The target is a bacterial MIP18 family-like domain-containing protein, and the sequence used here may cover just one domain of it.

Target sequence: MTENLNNQNQQSNNLDAETLKEQLKQIVDPEININIVDLGLVYKVENKDGDILIDMTLTSPVCPFGEVVKSETIRILKELPGVKEVHINIVWDPPWNPWEMASEEAKLQLGLL

The binder is a nanobody (VHH) of 120 residues, starting from: EVQLVESGGGVVQPGGSLRLSCAASGFSISGAILYWYRQAAGIERELIASISRLGVTKYVDSVKGRFTISRDNSENTMYLQMNSLRAEDTGLYYCAALFFRRGRPPLTYWGQGTLVTVSS

Structure prediction before any mutation:
Amino acid sequence: MTENLNNQNQQSNNLDAETLKEQLKQIVDPEININIVDLGLVYKVENKDGDILIDMTLTSPVCPFGEVVKSETIRILKELPGVKEVHINIVWDPPWNPWEMASEEAKLQLGLL
Amino acid sequence: EVQLVESGGGVVQPGGSLRLSCAASGFSISGAILYWYRQAAGIERELIASISRLGVTKYVDSVKGRFTISRDNSENTMYLQMNSLRAEDTGLYYCAALFFRRGRPPLTYWGQGTLVTVSS
């Protein structure tokens, strides 16, 4: 008889990309006041055994808030169970285009509808 | 050629008022979210107010209730009415625009700044 509660404590350290992306909705672009997910700034989220890989962009290459957004992303995700490291790559290709990338709610708030 | 030109800065006593203007040329502000930033000496530029394309305004807590951002699309001009001014409101005030183009990435424009000094 070898089954016990300790054997059932196997961790799941692989939160799926959609769950991770949902957590990023807490992060608001300080110039636009809409979260970075609804704006379409998060291009890719992967979880490789607790190493989180994120490609994201900014609303402008001259945005002074890029470091704040990166540090908040790291802080929020590192508090999640099973997260080891968070690696953020700021990418400029494709350039951010809210007509194609923002949610319908974000487009409404931006006045694009 | 795109320009944003601020005006209306000056020296004022605590409790006084100023109205800043930001006149745009080379694009229509109707397509833009508009912003006021300020920068005190030796400090990073801070966003203080915004007004969306639909007229929705937002303010940082330190100016809320004292400052009012507005836009007049027919005059292609944005305003900042500053009341109950305090010494800590001293700084260089910039306007900025995030200009939306149909189907294309937006563009960011900045003004040169206008100086506001609040001193007794």

The target's site combines loop residues, including Glu31 to Asn33, Thr59, Ser60, Pro95 to Asn97, Gly111 and Leu112, with helical ones such as Pro98, Trp99 and Leu110. At the start, the nanobody's CDR1 and framework meet Glu31, CDR2 reaches Asn33 and Gly111, and CDR3 lies along Pro95 to Pro98. Both chains are numbered sequentially, without an antibody numbering scheme.

Every structure and outcome here comes from computation, with nothing measured at the bench.

## Histidine at 108

What does T108H do in CDR3? It is predicted to improve binding and becomes the best design so far. Threonine only grazes the target's Ser60, whereas histidine hydrogen-bonds to Glu31 and Ser60 and rests against Val62. Its longer reach appears to outweigh the loss of a backbone hydrogen bond from binder Gly103 to target Asn97.

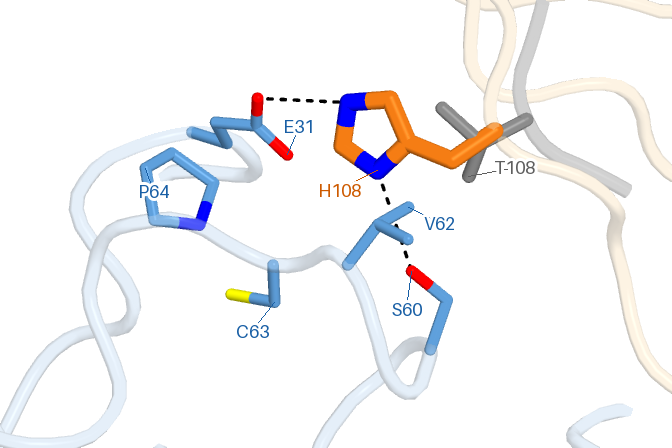
T108H near Glu31, Ser60 and Val62, with the old side chain gray, the new one orange and target residues blue. Throughout, dashed lines are the polar contacts of just the one model drawn; the description keeps to bonds found in a majority of the models.

## Leucine at 108

How does H108L compare? It underperforms badly in silico. The histidine's hydrogen bonds to target Glu31 and Ser60 are beyond a leucine side chain, which may be why no reliable complex emerges.

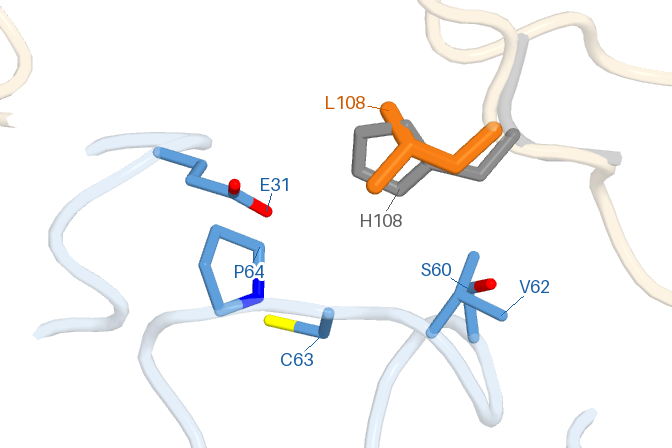
H108L beside target Glu31, Ser60 and Val62.

## Positions 54 and 106

What follows from L54M/P106W? The modelled interaction gets far weaker, and the nanobody's placement becomes uncertain. Beforehand, binder Leu54 touches target Gly111, while binder Pro106 nestles against Trp96 and Pro98. Trading a compact proline for tryptophan could distort CDR3, but either change might be responsible.

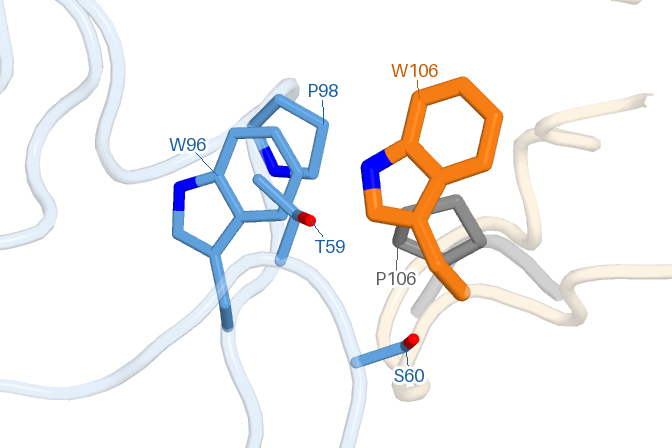
P106W laid onto the earlier design's pose, near target Trp96 and Pro98.

## Tryptophan at 53

How does CDR2 take R53W? The change is predicted to impair binding severely. Arginine hydrogen-bonds to the backbone of target Gly111, while the tryptophan variant has no dependable pose. A broad, rigid ring may not fit where a flexible chain does.

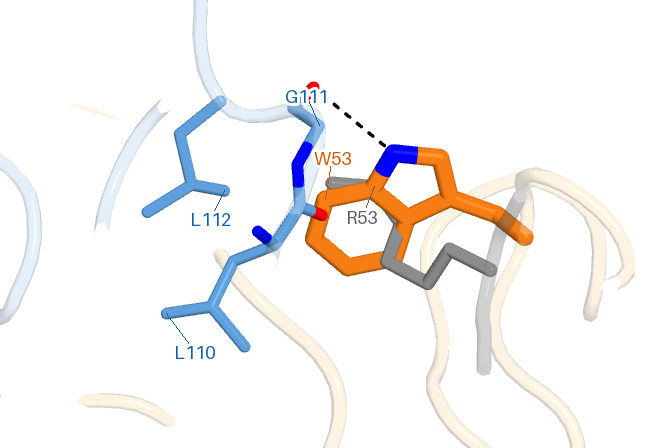
R53W beside target Leu110, Gly111 and Leu112.

## Histidine at 53

What about a smaller ring, with R53H? This variant also underperforms by a wide margin in silico. Histidine touches target Leu110 and hydrogen-bonds to its backbone instead of Gly111's. Although binder His108 gains contact with target Glu31, binder Ile33 parts from Ile32 and binder Leu47 from Glu31 and Phe65, suggesting that the ring shifts the wider interface.

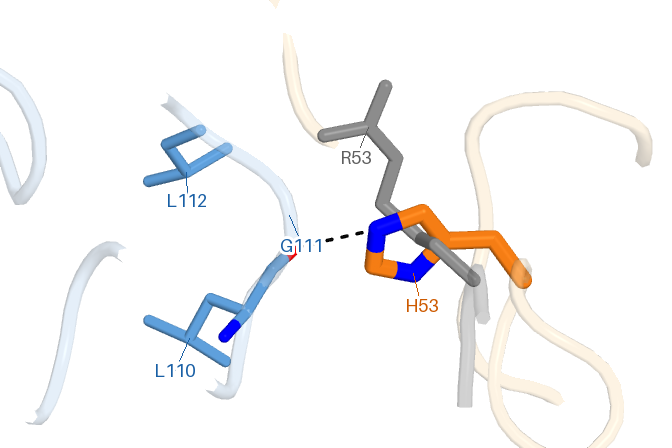
R53H with target Leu110, Gly111 and Leu112.

## Lysine at 54

Does L54K make a difference? Predicted binding is about the same, so leucine stays. Its contact with target Gly111 gives way to a lysine hydrogen bond to the Leu108 backbone, and binder Gly103 regains its bond to target Asn97. The exchange seems roughly even.

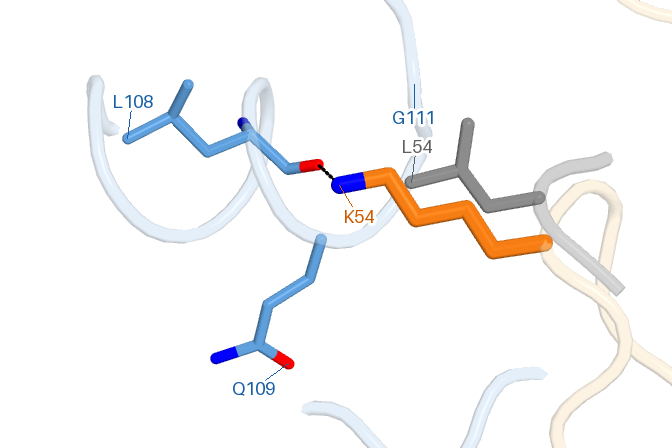
L54K near target Leu108, Gln109 and Gly111.

## Tryptophan at 100

What happens with F100W in CDR3? It is predicted to diminish binding sharply. Phenylalanine sits among the target's Pro98, Leu110 and Leu112, but the tryptophan variant cannot be placed with confidence. This hydrophobic patch may lack room for the larger ring.

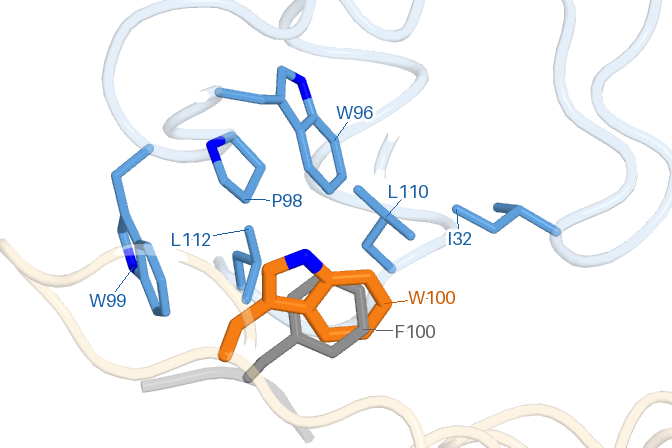
F100W among target Pro98, Trp99, Leu110 and Leu112.

## Positions 53 and 58

How does the CDR2 pair R53L/K58R fare? It outperforms the best design so far in silico, and both changes carry forward alongside T108H. Binder Leu53 gives up arginine's bond to target Gly111 and only brushes that stretch. Binder Arg58 keeps lysine's contact with target Asn33 and adds a hydrogen bond, while binder Gly103 bonds to Asn97 again. Neither change can take sole credit.

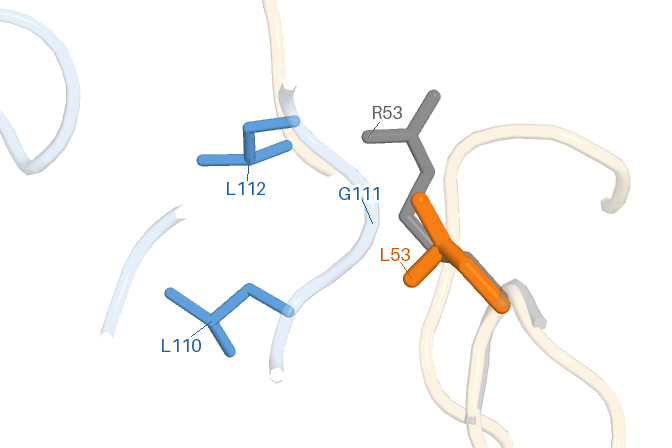
R53L next to target Leu110, Gly111 and Leu112.

## Valine at 100, methionine at 102

What is the effect of F100V/R102M? The modelled interaction weakens greatly, leaving no trustworthy pose. Before the changes, binder Phe100 meets target Trp96, Pro98, Leu110 and Leu112, and binder Arg102 lies against Trp99. Valine is probably too short to span that patch, though methionine may share the blame.

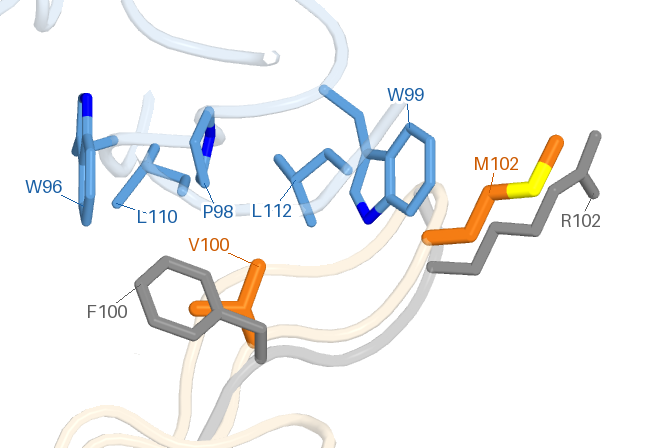
F100V/R102M near target Trp96, Pro98, Trp99, Leu110 and Leu112.

## Lysines at 58 and 102

Where does R58K/R102K land? It comes out about level in silico and is not kept. Binder Lys58 still touches target Asn33, minus the hydrogen bond, and binder Lys102 meets Trp99 as arginine does. This hints that the hydrogen bond to Asn33 is dispensable.

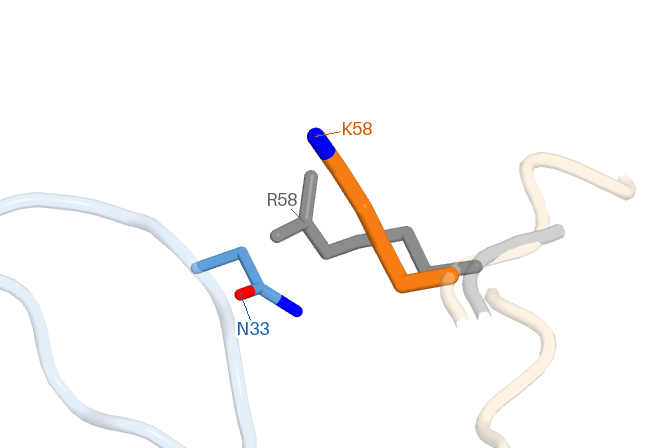
R58K beside target Asn33.

## Leucine at 100

What does F100L do alone? It is predicted to impair binding. Leucine contacts target Trp99 in place of Trp96, Pro98, Leu110 and Leu112. Binder Leu98 picks up target Thr59, but binder Gly103 loses its bond to Asn97. Shape appears to matter here as well as hydrophobicity.

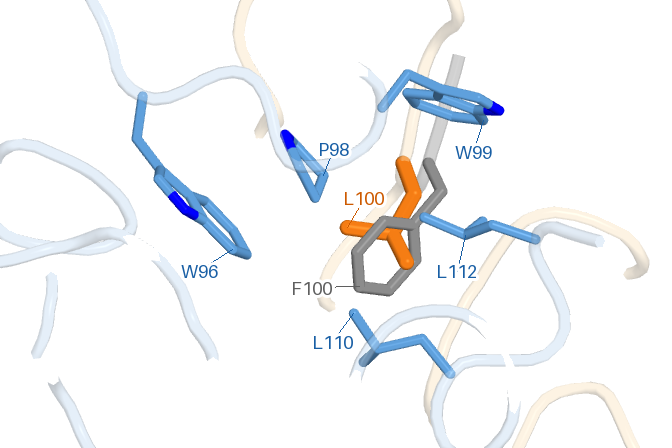
F100L among target Trp96, Pro98, Trp99, Leu110 and Leu112.

## Phenylalanine at 33

How does CDR1 respond to I33F? The modelled interaction gets weaker. Phenylalanine keeps isoleucine's contact with target Ile32 and also reaches Leu110, so the contacts do not explain the decline.

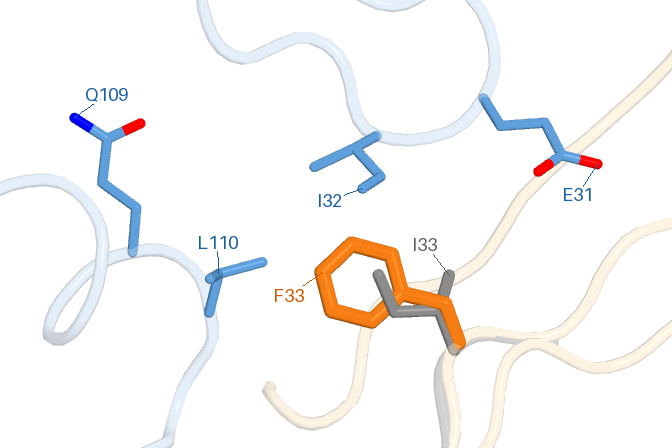
I33F near target Ile32 and Leu110.

## Tryptophan at 105

What comes of P105W in CDR3? The variant underperforms heavily in silico. Proline rests on target Pro95, and tryptophan extends to Ser60, Pro61 and Trp92 as well. However, binder Gly103 loses its bond to target Asn97, and binder Trp110 leaves target Pro64. The added bulk may pull the loop out of position.

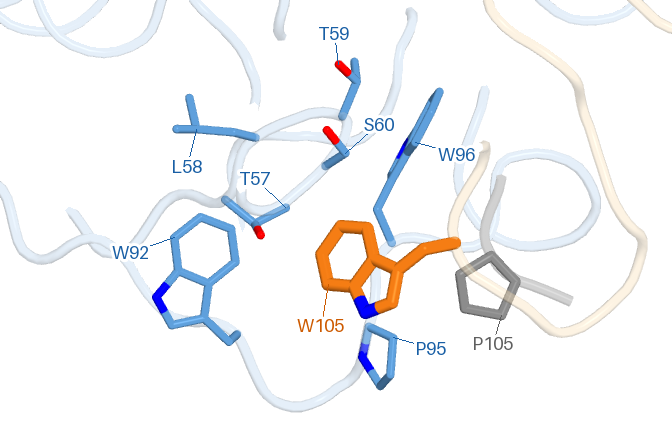
P105W near target Ser60, Trp92 and Pro95.

## Leucine at 100, serine at 102

How does F100L/R102S turn out? It is predicted to diminish binding greatly. Binder Leu100 keeps target Leu110 and Leu112 but loses Trp96 and Pro98, and binder Gly103 lets go of Asn97. Serine still touches target Trp99, yet the drop exceeds that of F100L alone, suggesting that a long side chain at 102 helps.

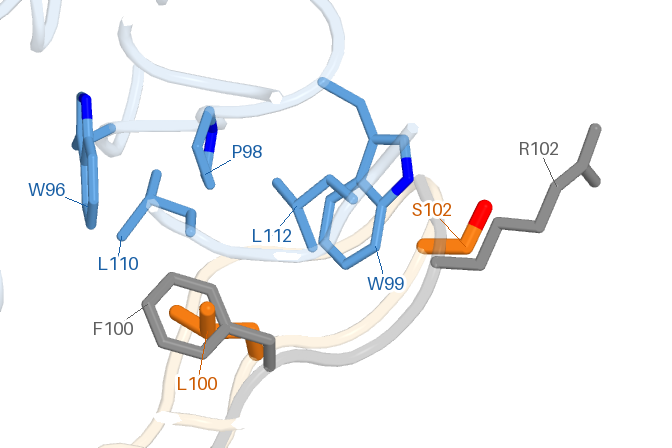
F100L/R102S beside target Trp99, Leu110 and Leu112.

## Positions 98 and 101

What does L98M/R101P bring to CDR3? The pair is predicted to boost binding, and both changes join the best design so far. Binder Met98 touches target Ile32 as leucine does, and binder Pro101 preserves the backbone hydrogen bond to Trp99.

The differences lie elsewhere. Binder Pro105 gains contact with target Asn97, and binder His108 trades its bond to Glu31 for one to the Thr59 backbone. Binder Tyr37 and Phe100 lose touch with target Phe65 and Leu110, respectively. Proline may stiffen the loop in a useful shape, or flexible methionine may settle in better, but their effects are not separated.

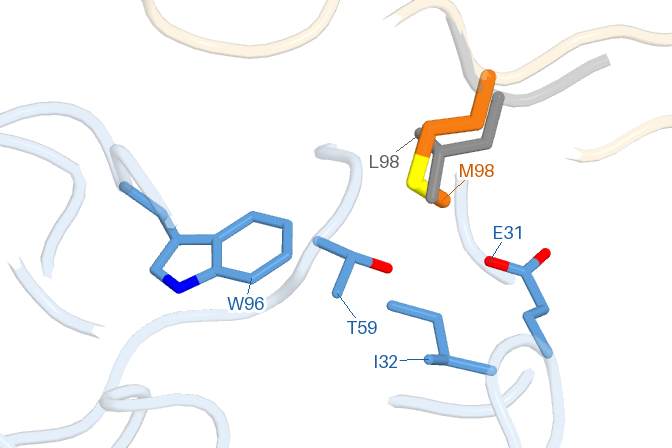
L98M near target Glu31, Ile32, Thr59 and Trp96.

## Positions 35 and 103

What is the result of Y35R/G103T? The modelled interaction becomes much weaker. Binder Tyr35 lies against target Glu31 and hydrogen-bonds to its backbone, whereas arginine forms a salt bridge with it. Binder Thr103 retains glycine's backbone bond to target Asn97. Losing the ring may be costly, or threonine may strain a turn that suits glycine.

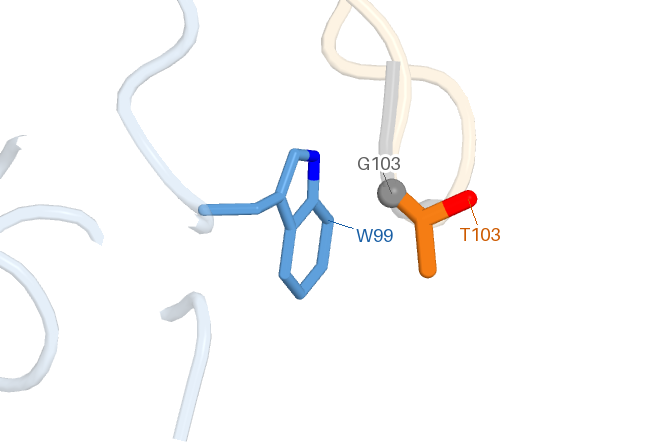
G103T beside target Trp99.

## Glutamate at 104

Does reversing a charge with R104E matter? Predicted binding is essentially unchanged, and arginine stays. Both residues hydrogen-bond to target Trp99 through their own backbone, which probably explains why the side chain counts for little.

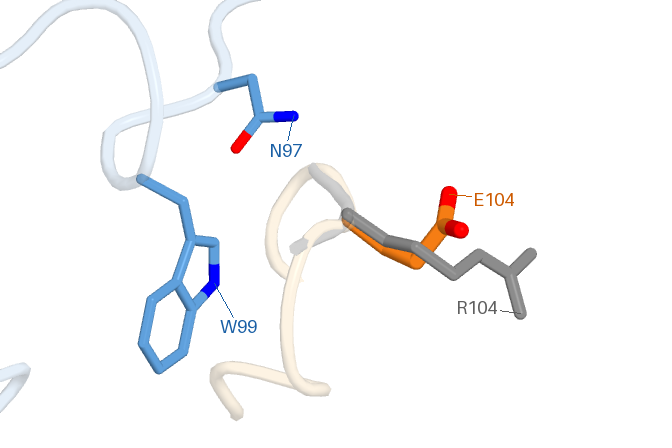
R104E near target Asn97 and Trp99.

## Leucine to tryptophan at 53

How does L53W play out? It is predicted to impair binding substantially. Where leucine only skims the target, tryptophan presses against Leu110 and Gly111 and hydrogen-bonds to the Gln109 backbone. Binder Leu54 loses its own contact with Gly111, so the ring may be crowding its neighbor out.

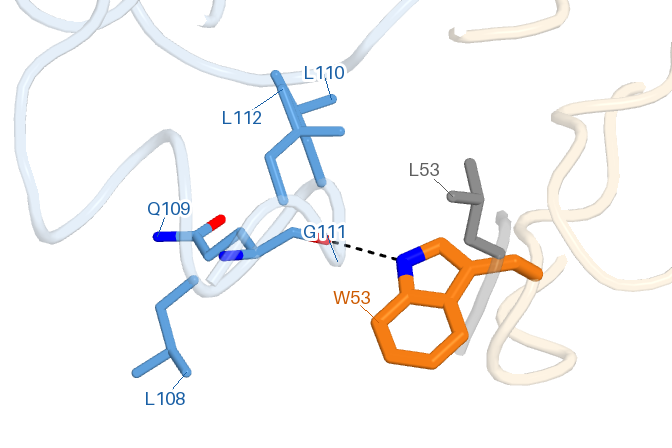
L53W beside target Gln109, Leu110 and Gly111.

## What this target wants

The best design overall carries T108H/R53L/K58R/L98M/R101P. It far outperforms the start in silico and has a confidently predicted interface.

Final sequence: EVQLVESGGGVVQPGGSLRLSCAASGFSISGAILYWYRQAAGIERELIASISLLGVTRYVDSVKGRFTISRDNSENTMYLQMNSLRAEDTGLYYCAAMFFPRGRPPLHYWGQGTLVTVSS

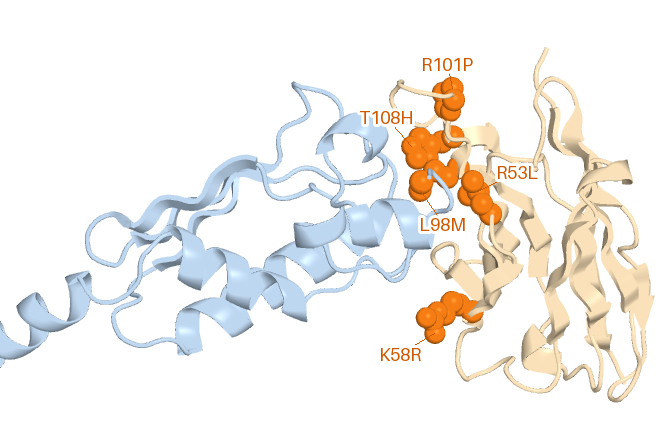
The final complex, with the target pale blue, the binder pale orange and side chains that differ from the start as orange spheres.

The predictions favor a CDR3 that follows the target closely from Pro95 to Trp99. Binder Phe100 beats both larger and smaller replacements, Pro105 and Pro106 supply compact contacts, and positions 101, 103 and 104 make backbone hydrogen bonds. A long arginine or lysine suits binder position 102, while at 108 histidine offers hydrogen bonding near target Thr59 and Ser60. The binder's Met98 and Pro101 are favored as a pair.

Around target Glu31, the preferred design keeps binder Tyr35, Tyr37 and Leu47, with hydrophobic Ile33 and Met98 against target Ile32. In CDR2, arginine or lysine at 58 can meet target Asn33, and 54 accepts leucine or lysine.

The predictions argue against aromatic rings at binder positions 33 and 53, tryptophan at 100 or 105, and leucine at 108. Several bulky changes add contacts yet underperform in silico, so what the predictions favor is a side chain that fits without displacing the contacts around it.